# Mutating a minibinder against a NUDIX hydrolase

The target was a NUDIX hydrolase from Methylocystaceae.

Target sequence: MSDEILRPWEVRSSRTLLRDRWINLRADHCVTRRGAQLDPYYVLEYEDWVHVVALDEEDRLLLVRQYRHGAGVTSLELPGGKLDAHESDPVAAGARELLEETGHAAPSLRHLARLSPNPATHSNWIHVLYGEGAKEVAPLKLDSGEDIRVERIPWREALALTLGGGIINSQHVGLLIVALAQTKGVKIGG

Starting minibinder: MLKTVFDKEGLPIAFITYDDDGKVKGIREIIWSDNNKPKFKIKPFKKVLDSTVKKNDKGKIIEYTFIVLDLDGKEVTKTFKAKPQ

A model of the two together, with the target as the first chain:
């Protein structure tokens, strides 16, 4: 009985309110399992995102620093991006994004986790990828076309930054903690 | 799982993806500009039909060979010479 109210709602109708190259916003008319009407319920539709927790050969985490206009700040973040239209494999997308944004390639990457950026409003998922031994490839001066600065931070220092507010993207804080706890055996607290 | 193929110069030349059974799921060729090395393109293939490897005397892979369908559906053979790893 108690699990019934946790089952998916009926979607009676949907309409797109705004769709351009940046935004895909829809409004759903939903009916809950108890018969409550929710109209409109707004959903932002996005492709899945990938983010790569990559360590170089000296166990330094590869991060990128860039301006984020939404909050008007410069942010230190995991490299990553969205899946391209032709990409169905998150690890392949992650390898591409790592190479494009940092000029590094890891000998291997694996999928660690799939997390929602916000399940109340976002249709998409974030795929967390992990690799060690990332190498700076010969053309270190790749022109990404993006205004980013690559930073290489020893992983213990990167963890301290994550715990201490140096990473302001809350999603990336979570991604980093999950990845480092699983791969470095980090214990939080005592 | 993804594995990067590096050539003997250390340049990445392919990404290979594997399914949970360890079989090759797909490949993407990394094509570097000969006249402007800072740029590259990722070339996918429609399907991987077969894969083999060549190993040296120490058991290290030195070459990957794939039979693939390109995006036009044409069967082609792709060979990547790898730095022994």
């Amino acid at each position: 009985m108690s699990d019934e109210i946790l089952r998916p709602w009926e979607v009676r109708s949907s309409r797109t309110l705004l769709r351009d190259r940046w935004i895909n916003l829809r409004a759903d008319h939903c009916v809950t399992r108890r018969g409550a009407q929710l109209d409109p319920y707004y959903v932002l539709e996005y492709e899945d995102w990938v983010h790569v927790v990559a360590l170089d050969e000296e166990d330094r985490l590869l991060l990128v620093r860039q301006y984020r206009h939404g909050a008007g700040v410069t942010s230190l973040e995991l490299p990553g991006g969205k899946l391209d239209a032709h990409e169905s494999d998150p690890v392949a997308a992650g390898a591409r994004e790592l190479l494009e944004e940092t000029g590094h390639a890891a000998p291997s990457l694996r999928h660690l986790a799939r997390l929602s950026p916000n399940p109340a409003t976002h249709s998409n998922w974030i795929h967390v990828l992990y690799g060690e031994g990332a190498k700076e490839v010969a053309p270190l001066k790749l022109d990404s076309g993006e205004d980013i600065r690559v930073e290489r931070i020893p992983w213990r220092e990167a963890l301290a930054l994550t715990l201490g507010g140096g990473i302001i993207n809350s999603q990336h804080v979570g991604l980093l903690i999950v990845a480092l706890a699983q791969t470095k055996g980090v214990k939080i607290g005592g | 799982m993804l594995k990067t193929v590096f050539d003997k110069e250390g340049l990445p030349i392919a990404f290979i993806t594997y399914d949970d059974d360890g079989k090759v799921k797909g490949i993407r060729e990394i094509i570097w500009s000969d006249n402007n090395k800072p740029k590259f393109k990722i070339k996918p293939f429609k399907k991987v039909l077969d894969s083999t490897v060549k190993k040296n005397d120490k058991g290290k892979i030195i070459e990957y060979t794939f039979i693939v369908l390109d995006l036009d559906g044409k069967e082609v053979t792709k060979t990547f010479k790898a730095k022994p790893q």

All structures were predicted, and each mutation's effect on binding was computed rather than measured.

## Step 1: F6I

With F6I, computed binding went down sharply. In the binder's first strand, F6 had rested against target A105 and P107. The mutant could not be placed reliably on the target, so its contacts were unknown. Isoleucine is also hydrophobic, but its shorter, branched side chain probably could not cover this loop as the flat ring had. The starting design remained the parent.

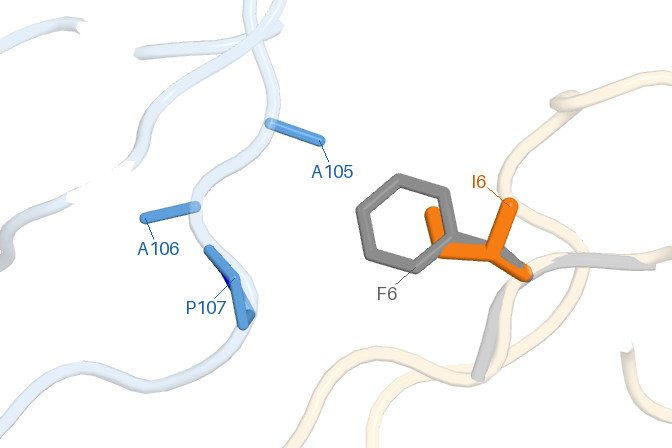
F6I beside target A105, A106 and P107, with the old side chain in gray, the new one in orange and target residues in blue. The close-ups each come from a single predicted structure, whose polar contacts are dashed; the text counts only contacts that most of the models share.

## Step 2: N35P

N35P scored about level with the parent and was set aside. Neither asparagine nor proline made a lasting contact with the target from this binder loop. Proline restricts the backbone, but any stiffening brought no evident benefit in this design.

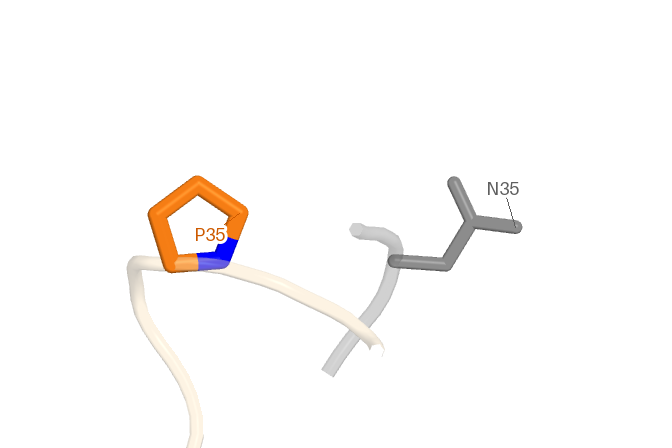
N35P, with the old binder laid onto the new pose and no target residue near enough to draw.

## Step 3: R28S

R28S was superior by the score and became the new parent. Arginine, in the binder's third strand, had only grazed target A92, and serine made no steady contact. The gains came elsewhere, as binder T17 met target V91 and binder L71 met target H86. Removing a long, charged side chain from beside a nonpolar patch may have let its neighbors settle closer.

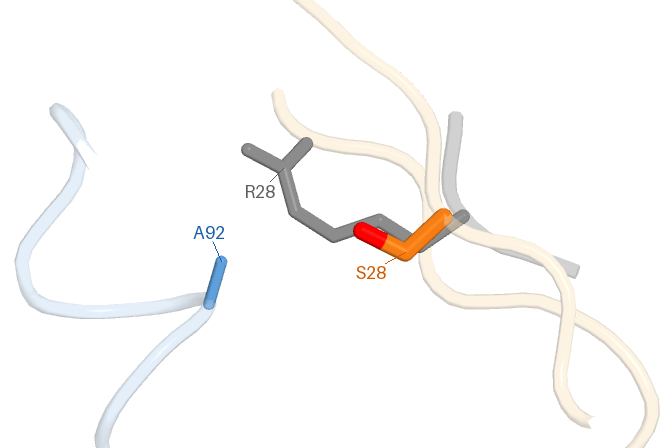
R28S beside target A92.

## Step 4: F40I

F40I left computed binding about where it was. From the fourth strand, F40 had lain against L99 and E100 on a target helix. Isoleucine kept only L99, while binder W32 picked up target V137, which may have offset the loss. The parent kept its phenylalanine.

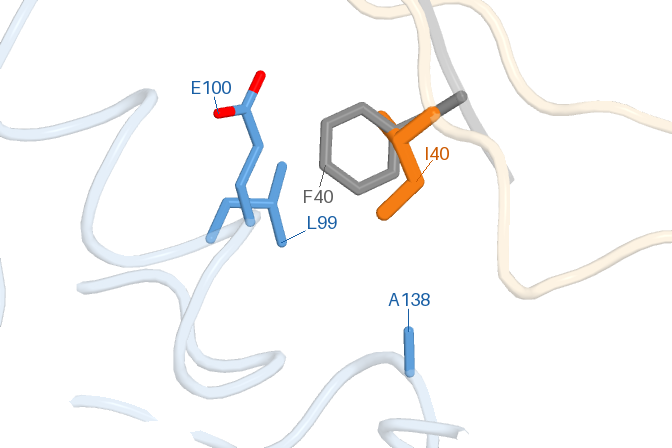
F40I with target L99, E100 and A138.

## Step 5: P38G

Computed binding went up with P38G, and the mutation was carried forward. Proline, in the fourth strand, had sat against target P139. Glycine merely brushed target A138, P139 and K141, and binder L71 lost its contact with target H86. These thinner contacts did not explain the gain, though a freer backbone may have fitted more easily beside the target loop.

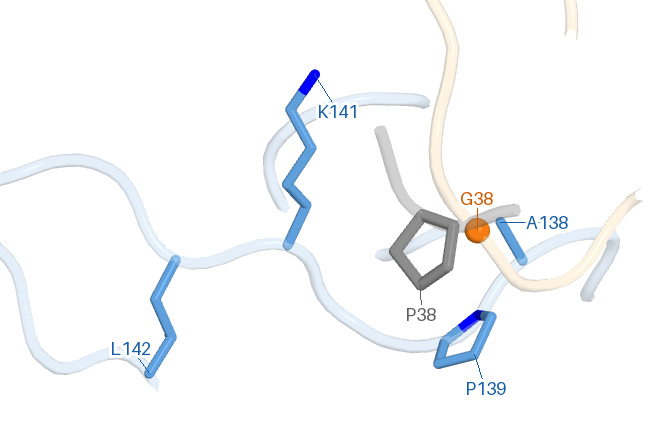
P38G with target A138, P139, K141 and L142.

## Step 6: L2D

L2D scored far below the parent and was dropped. In the first strand, L2 had nestled against target V91 and A95 while its backbone hydrogen-bonded to that of target L109. With aspartate, no dependable bound arrangement emerged. Burying a charge against nonpolar side chains is costly, and doing so probably unsettled the backbone pairing too.

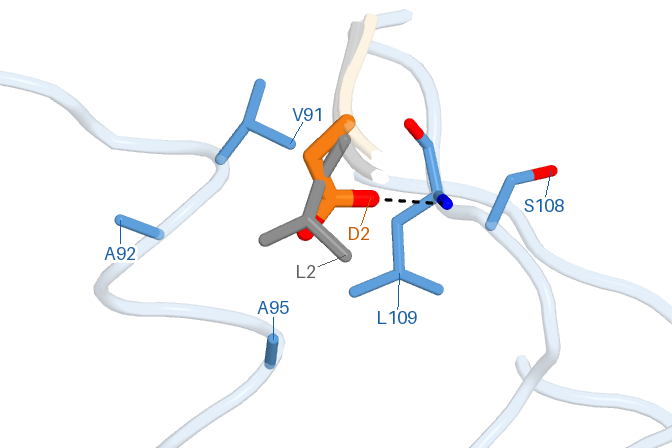
L2D with target V91, A92, A95, S108 and L109.

## Step 7: T4F

T4F was expected to hurt binding badly and was not kept. Threonine, also in the first strand, had leaned on target P107, shared a backbone hydrogen bond with it, and formed another hydrogen bond to the backbone of target A106.

Phenylalanine kept the backbone bond to P107 and reached target A95 and A105, but lost the bond to A106. Nearby, binder F15 gained target A92, while binder F6 and T17 lost target P107 and V91, respectively. The ring apparently disturbed its neighbors, and its new contacts did not seem to repay the missing hydroxyl.

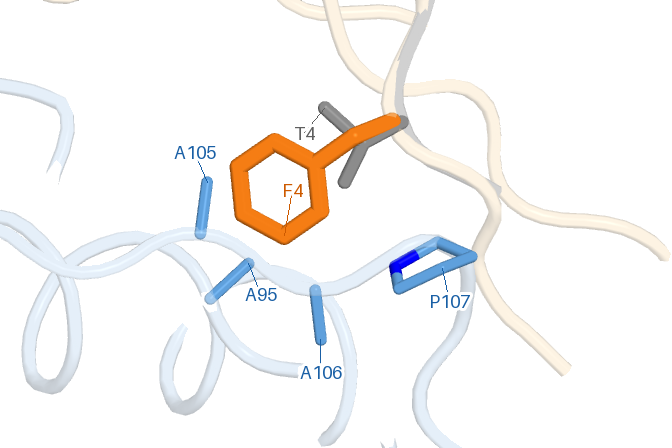
T4F with target A95, A105, A106 and P107.

## Step 8: T4I

T4I was far inferior by the score, so threonine stayed. The prediction gave no trustworthy placement from which to read new contacts. Isoleucine branches like threonine and is much closer to it in size than phenylalanine is, so bulk alone seemed an unlikely explanation. Both replacements lacked the hydroxyl, suggesting that the hydrogen bond to target A106 mattered.

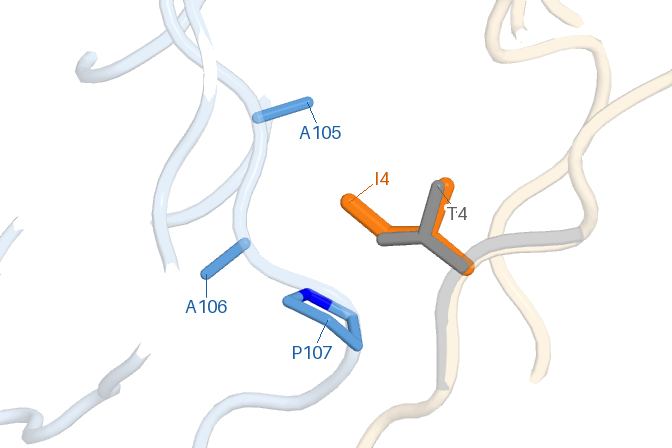
T4I with target A105, A106 and P107.

## Step 9: F15W

F15W was expected neither to help nor to hurt, and the parent was unchanged. From the second strand, F15 had covered target A95. Tryptophan held that contact and extended along the helix to R96 and L99. There was evidently room for a larger ring, but touching more residues brought no predicted advantage.

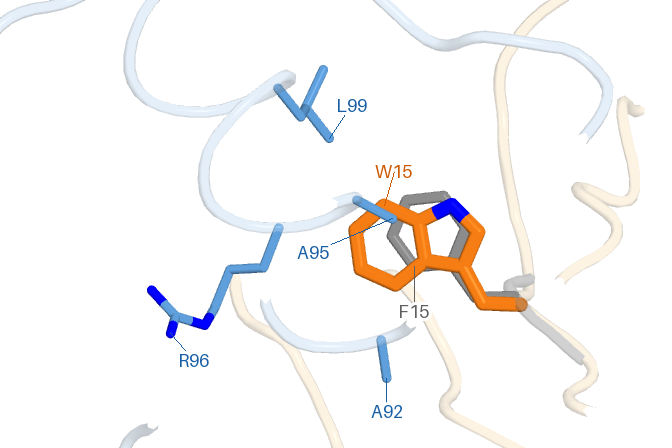
F15W with target A92, A95, R96 and L99.

## Step 10: F15I

F15I sent computed binding down steeply and was discarded. Isoleucine scarcely reached target A95, and binder T17 lost target V91, although binder L2 gained packing against target L109. Together with the tryptophan result, this suggested that position 15 needed an aromatic ring's reach and breadth to meet the small alanine opposite.

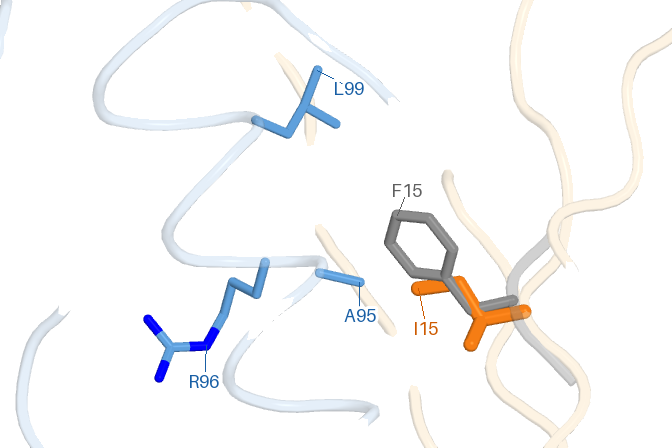
F15I with target A95, R96 and L99.

## Step 11: F40L

F40L scored below the parent and was not adopted. Leucine held on to target L99 but lost E100, while binder L71 regained target H86. Isoleucine had also lost E100 in step 4 without a penalty, so that loss alone could not explain the result. The difference may have lain in side-chain shape, the extra W32 contact seen with isoleucine, or the arrival of P38G since then.

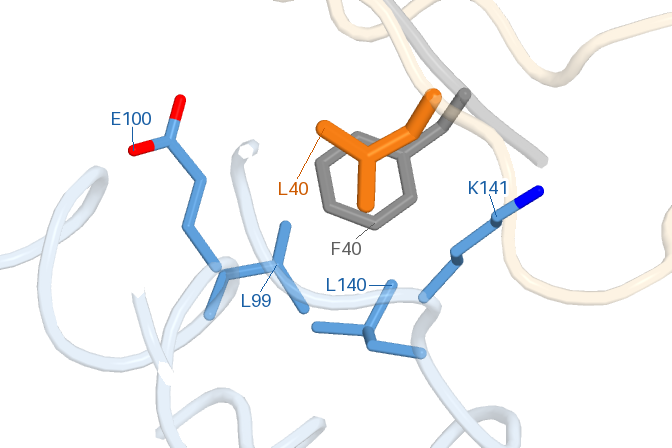
F40L with target L99, E100, L140 and K141.

## Step 12: I31D

Computed binding held steady with I31D, which was not carried forward. Neither residue at this third-strand position engaged the target consistently. That probably explained why aspartate was tolerated here when it had been so costly at binder position 2, which faced a nonpolar patch.

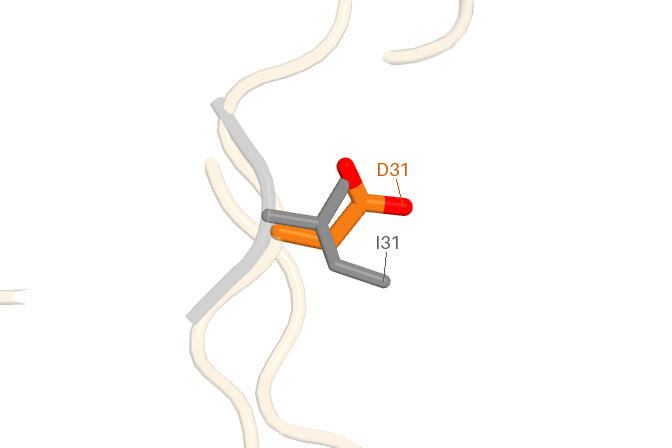
I31D, with no target residue near enough to draw.

## Step 13: K3L

K3L roughly tied with the parent, and lysine stayed. Both side chains only skimmed target P107 and S108, and added packing between binder K25 and target D89 made no evident difference. Side chains alternate faces along a strand, so position 3 probably pointed away from the surface that binder L2 and T4 occupied.

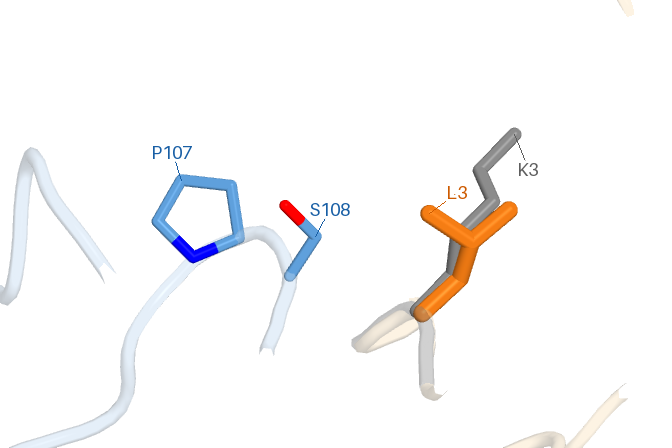
K3L with target P107 and S108.

## Step 14: N35P

N35P, now made on a parent carrying R28S and P38G, was expected to help and was kept. Asparagine had made no stable contact, whereas proline lightly touched target A138 and P139, and binder L71 returned to target H86.

The same mutation had been neutral in step 2. Perhaps the nearby glycine at position 38 let the binder loop take a shape that proline favored, but no variant separated its influence from that of R28S.

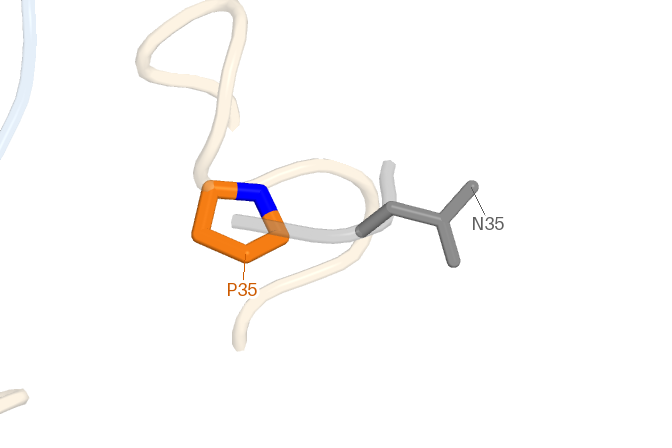
N35P, with the old binder superimposed on the new pose and no target residue close enough to show.

## Step 15: K37I

K37I made no appreciable difference to the score and was left out. The loop lysine had made glancing contact with target P139, L140 and K141. Isoleucine did the same and also brushed L142, apparently too lightly for its hydrophobic surface to count.

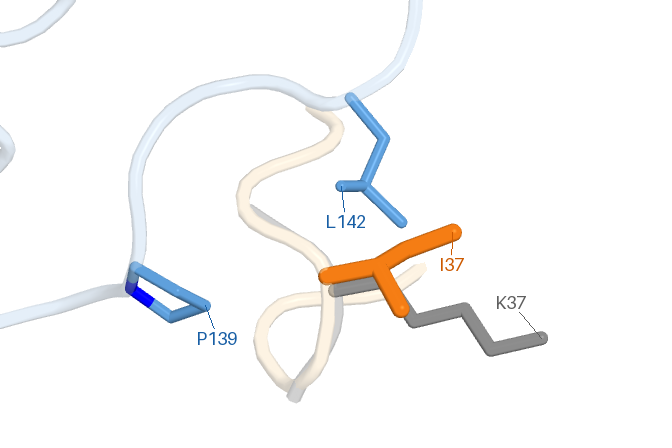
K37I with target P139 and L142.

## The final design

The best design came from step 14 and carried R28S, N35P and P38G. It scored far above the start, and its interface was predicted with confidence.

Final sequence: MLKTVFDKEGLPIAFITYDDDGKVKGISEIIWSDPNKGKFKIKPFKKVLDSTVKKNDKGKIIEYTFIVLDLDGKEVTKTFKAKPQ

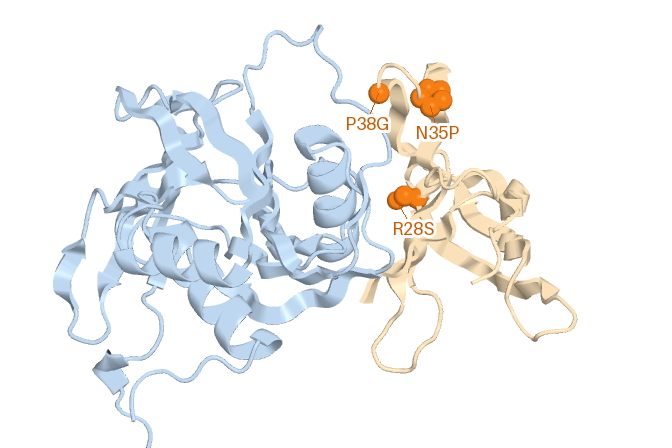
The final complex, with the target in pale blue, the binder in pale orange and the side chains that differ from the start as orange spheres.

## What this target wants from a binder

The predictions favored a first strand whose backbone paired with target P107 and L109. Along it, they preferred nonpolar L2 against target V91, A92 and A95, the hydroxyl of T4 for the backbone of target A106, and aromatic F6 over target A105 and P107. Against the target helix, position 15 did best with a ring, either phenylalanine or tryptophan. At position 40, phenylalanine scored above leucine, while isoleucine matched it on an earlier parent.

Around these positions, binder I30 and W32 met target L99, binder I42 met target R96, and binder K25 formed a salt bridge with target D89. None of these binder residues was tested by mutation.

The predicted gains came at the margins, from a small serine at 28, a flexible glycine at 38 and, with those in place, proline at 35. Extra hydrophobicity at positions 3 and 37 offered nothing evident. Above all, the predictions favored avoiding a negative charge at position 2, loss of the hydroxyl at 4, and a branched aliphatic side chain in place of the ring at 6 or 15.